# Designing a minibinder for a Corynebacterium META domain-containing protein

Target, a META domain-containing protein from Corynebacterium: MTKARRAAALVAVSAGLASCSGADEPEKAGAPGLVGPHWQIVAVYTDPNTPGGLPQDAAGKATLDFGASSMKGLTGCAPLRATTTTEGDQLRLDEVEVADPGDCIGGARYVHDQLTGLLAPGATFRVRHLGPREALLTALEASEGVEAPSIRVMAL

Starting binder: NILSESERERILRGAIELIEFIRENYPDTIFSEIEIEPASGGDVYAFLKSATQKILLFLTPDGNLYEFTEDQ

Every structure and binding outcome here is a computer prediction rather than a measurement.

## The first strand and its adjoining loop

Problem: Binder I36, in strand 1, rests against target V13. What does I36L do?

Solution: By the model, binding is about as likely as before, so the starting binder remains the working design. L36 finds no lasting partner, and binder I30 leaves target R6 as the binder moves. Neither lost contact seems essential.

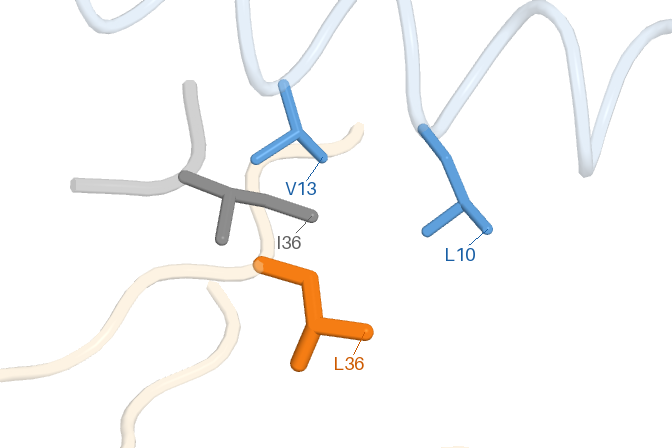
I36L beside target L10 and V13, with the old side chain gray, the new one orange and target residues blue. In every panel, a dashed line is a polar contact in that particular model; the text counts only contacts that most of the models share.

Problem: Binder G41, in a loop, has no consistent target contact. What follows from G41M?

Solution: This design is more likely to bind, by the model, and becomes the working design. M41 lies against target R152, while binder I30 loses target R6. A side chain probably helps by reaching surface that glycine cannot.

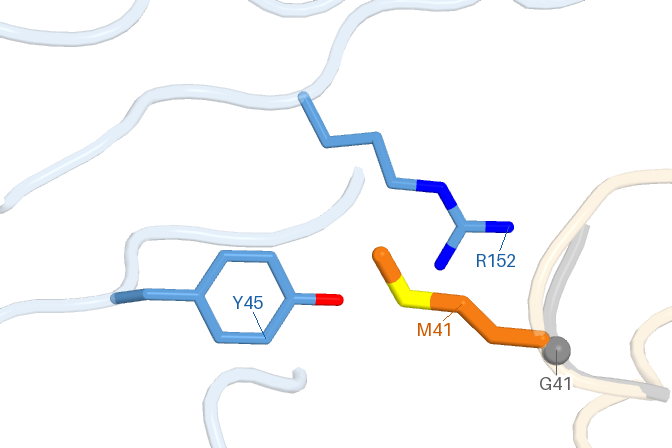
G41M with target Y45 and R152.

## Across the binder's sheet

Problem: In strand 4, binder E70 touches target H38 and L156. How does E70K fare?

Solution: The model finds binding more likely, and K70 is kept. The binder resettles with lysine touching only H38. A positive charge may suit this area better, though the contacts do not explain the gain.

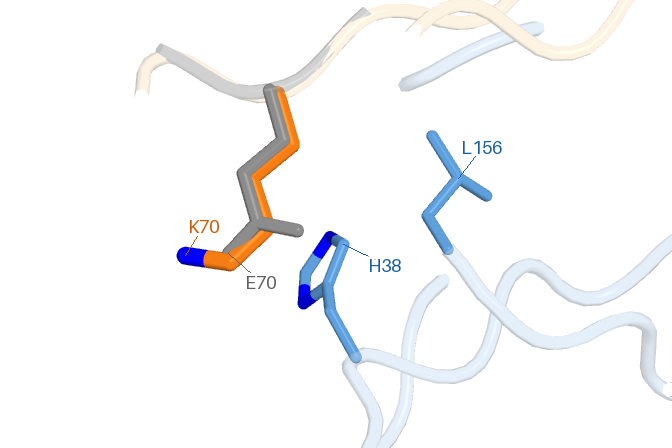
E70K with target H38 and L156, the old binder superimposed on the new pose.

Problem: Binder F58, in strand 3, meets target V42 and M154. Binder F68, in strand 4, meets target Q40, V42, A59 and G60. What happens with F58R+F68Y?

Solution: The pair makes binding more likely in the model, and both substitutions join the working design. R58 retains V42 and M154, despite sitting near the like charge of target R152. Y68 trades A59 for target L156. Binder K70 regains L156, while binder Y66 loses its hydrogen bond to the target L54 backbone. Arginine's long stem and tyrosine's ring plausibly preserve the packing while L156 gains cover, but neither substitution can be credited alone.

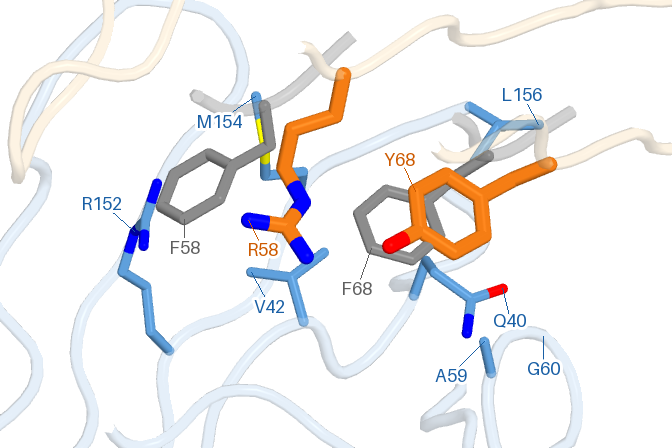
F58R+F68Y among target Q40, V42, A59, G60, R152, M154 and L156.

Problem: Binder E35, in strand 1, forms a salt bridge with target R133. What is the effect of E35M?

Solution: The predicted chance of binding hardly changes, and E35 stays. Uncharged methionine loses the bridge and gains no regular partner. The bridge may contribute little, as is common when water competes for the charges.

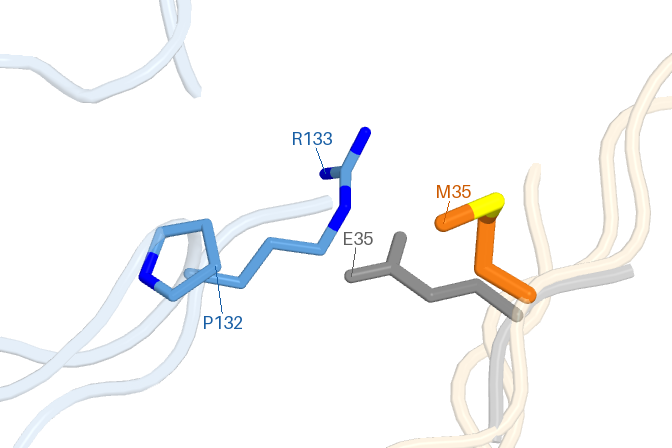
E35M near target P132 and R133.

Problem: Binder Y45, in strand 2, lies against target R133 and M154. What does Y45D bring?

Solution: By the model, this design is far less likely to bind, so Y45 remains. The variant cannot be placed reliably on the target, leaving its contacts unknown. Short, charged aspartate presumably cannot replace a broad ring against methionine and the arginine stem.

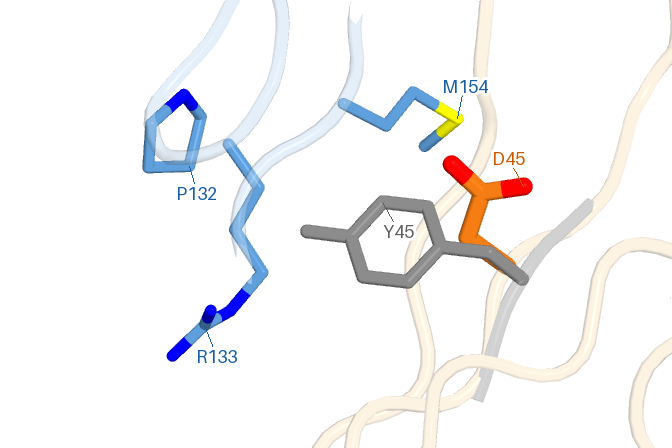
Y45D overlaid on the earlier design's pose, with target P132, R133 and M154.

Problem: Binder E37, in strand 1, grazes target S14, while binder F47, in strand 2, contacts target R133 and L156. How does E37F+F47Y compare?

Solution: Binding becomes far less likely in the model, and the pair is dropped. F37 reaches target R133 and M154, and Y47 keeps the old partners. Binder S40, R58 and Y66 gain contacts, but binder Y45 loses R133 and binder Y68 loses L156. F37 may compete for the patch under Y45, though the two substitutions are not separated here.

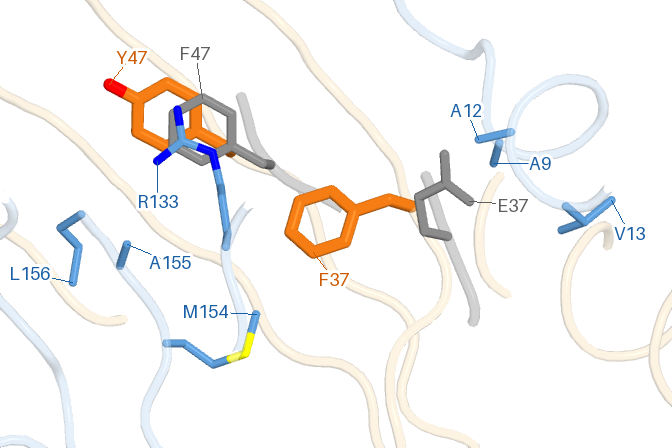
E37F+F47Y with target residues including V13, R133, M154 and L156.

## The amino terminus, helix and first strand

Problem: Binder N1, at the chain's tip, brushes target A15 and A18, and binder E37 brushes target S14. What comes of N1D+E37R?

Solution: The model rates binding about equally likely, and neither substitution is kept. D1 has no stable contact, while R37 meets target P132. Both positions seem tolerant of a change in charge.

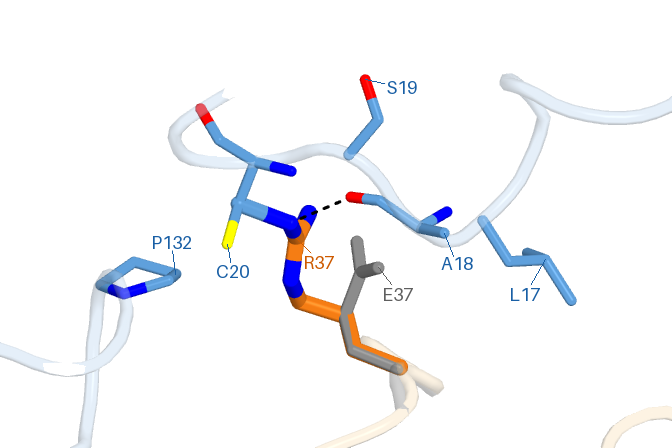
E37R with target L17, A18, S19, C20 and P132, the old binder superimposed on the new pose.

Problem: Binder I34, in strand 1, now leans on target R6. Does I34L change anything?

Solution: Predicted binding is neither clearly more nor less likely, so I34 stays. L34 only skims target L10, suggesting that the R6 contact is dispensable.

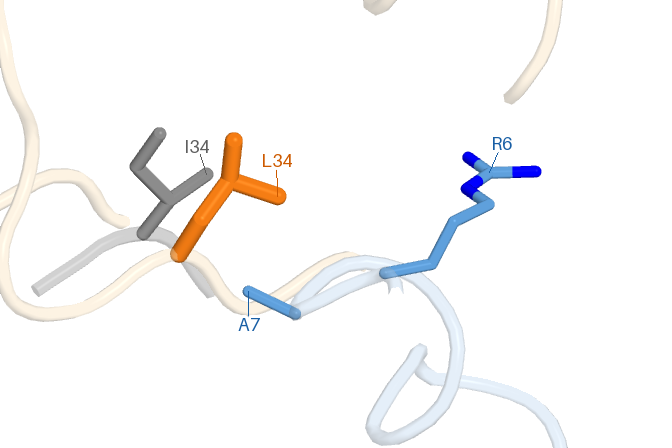
I34L beside target R6 and A7.

Problem: Binder A15, in the helix, lightly touches target V11. What does A15M do?

Solution: The design is about as likely to bind, by the model, and A15 is retained. Although longer, methionine makes no persistent target contact, which probably explains why it adds nothing.

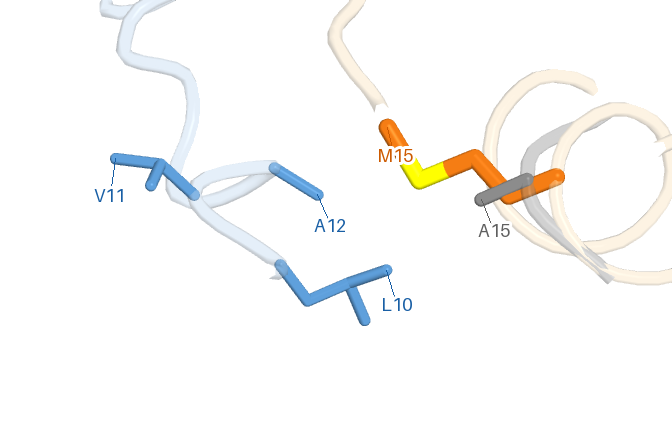
A15M near target L10, V11 and A12.

## The loop and the third and fourth strands

Problem: Binder M41 rests against target R152 from its loop. What happens with M41E?

Solution: The modelled likelihood of binding holds level, and M41 stays. E41 also lies against R152, and binder S40 gains packing there. Since methionine and glutamate perform alike, having a side chain that reaches R152 appears to matter more than its charge.

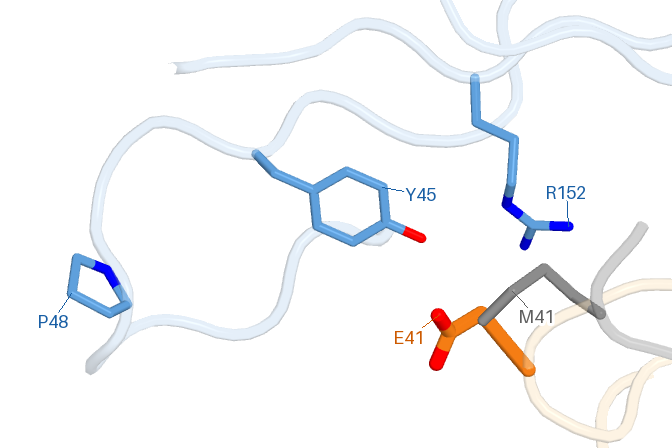
M41E with target Y45, P48 and R152.

Problem: Binder T60, in strand 3, has no regular target partner, and binder Y66, in strand 4, sits against target A59. How does T60L+Y66Q fare?

Solution: The model judges it far less likely to bind, so the working design is unchanged. L60 likewise lacks a partner, and Q66 only grazes target L54, Q56 and A59. Binder S40 loses its backbone hydrogen bond to target R152, and binder Y68 loses target L156. Removing the ring may unseat the sheet, but T60L could also contribute.

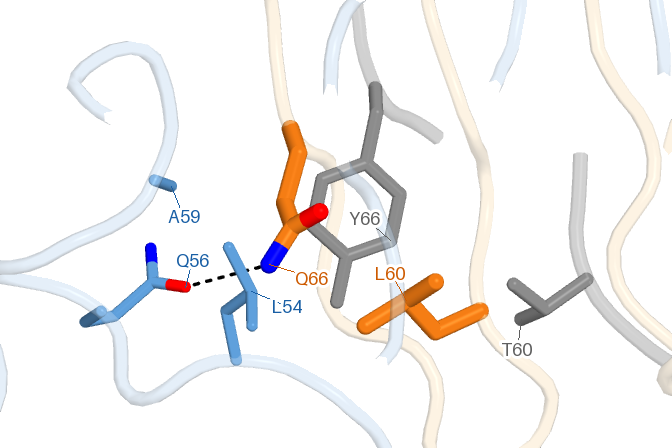
T60L+Y66Q with target L54, Q56 and A59.

## The rim of the interface

Problem: Binder I19, in the helix, makes no sustained contact with the target. What follows from I19V?

Solution: Binding is predicted to be about as likely, and I19 remains. Valine also stays off the target, although binder Y66 gains target Q56. The helix apparently tolerates the smaller side chain.

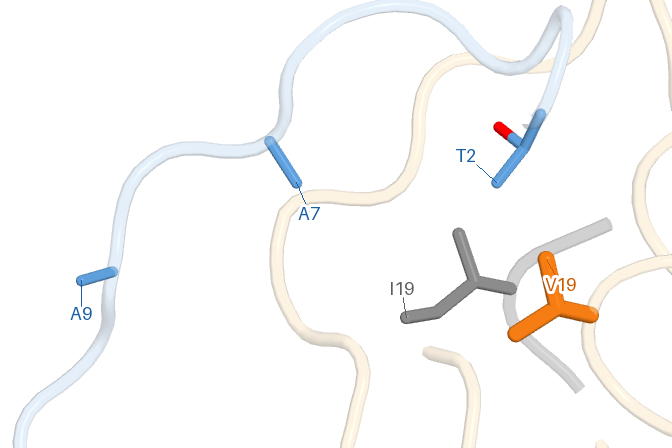
I19V with target T2, A7 and A9.

Problem: Binder N1 makes glancing contact with target A15 and A18. What is the effect of N1I?

Solution: The model sees no real change in the chance of binding, so N1 stays. Like aspartate earlier, isoleucine finds no lasting partner, suggesting that this terminus contributes little.

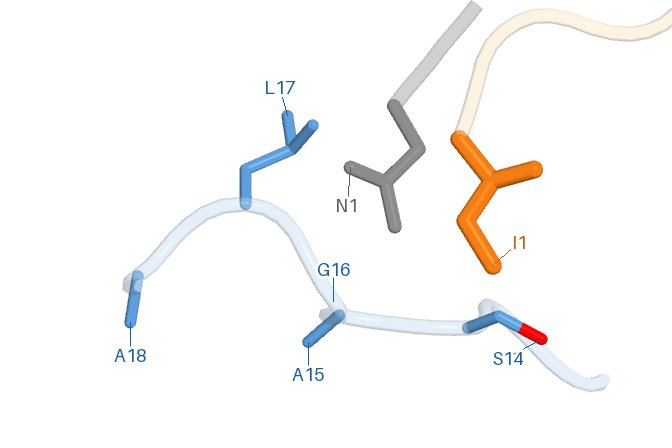
N1I beside target S14 through A18.

Problem: Binder E37 skims target S14, and binder F47 lies against target R133 and L156. What does E37D+F47Y do?

Solution: This design is roughly as likely to bind, by the model, and is not adopted. D37 brushes target G16, and Y47 keeps R133 and L156. Because F47Y is tolerated here, the earlier drop probably came from E37F, alone or in combination with it.

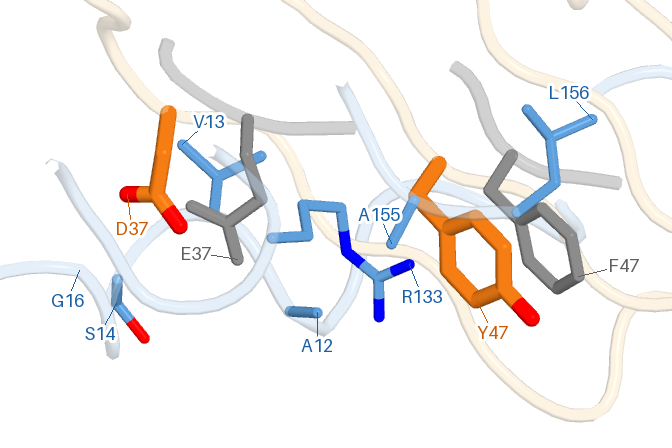
E37D+F47Y with target residues including S14, G16, R133 and L156.

Problem: Binder E37 has only that faint contact with target S14. How does E37G compare?

Solution: The likelihood of binding is much the same in the model, and E37 stays. G37 still grazes S14, and binder E35 gains packing against target R133. Position 37 seems to need no side chain, even though a bulky aromatic one may interfere.

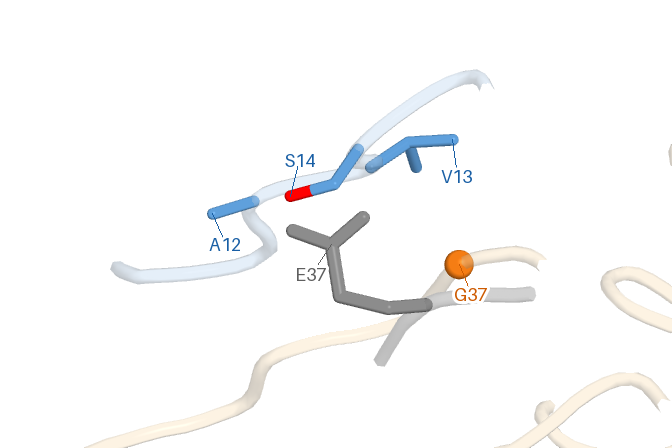
E37G near target A12, V13 and S14.

## The whole interface

The best design carries G41M+F58R+F68Y+E70K. By the model, it is far more likely to bind than the starting binder, and its interface is predicted with confidence.

Final binder: NILSESERERILRGAIELIEFIRENYPDTIFSEIEIEPASMGDVYAFLKSATQKILLRLTPDGNLYEYTKDQ

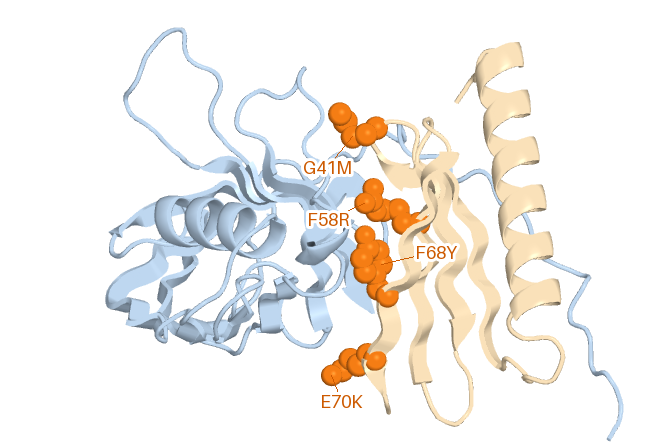
The final complex, with the target pale blue, the binder pale orange and side chains that differ from the start as orange spheres.

The predictions favor a binder sheet that covers target V42, M154, L156 and R133 with rings and long side chains. They favor tyrosine at binder position 45 and probably at 66, and an aromatic ring at 47. Binder R58 and Y68 are supported as a pair, and lysine is preferred to glutamate at 70, beside target H38. At binder position 41, methionine or glutamate can supply the reach to target R152.

Other contacts are present but untested by substitution. Binder S40 hydrogen-bonds to target E134 and R152, binder D43 forms a salt bridge with R152, and binder K54 and L56 help cover target L156.

Binder positions 1, 15, 19, 34, 35 and 36 appear indifferent to the substitutions tried. The predictions argue against Y45D, E37F+F47Y and T60L+Y66Q, which suggests keeping the binder's interface rings and avoiding a new one that competes for their surface.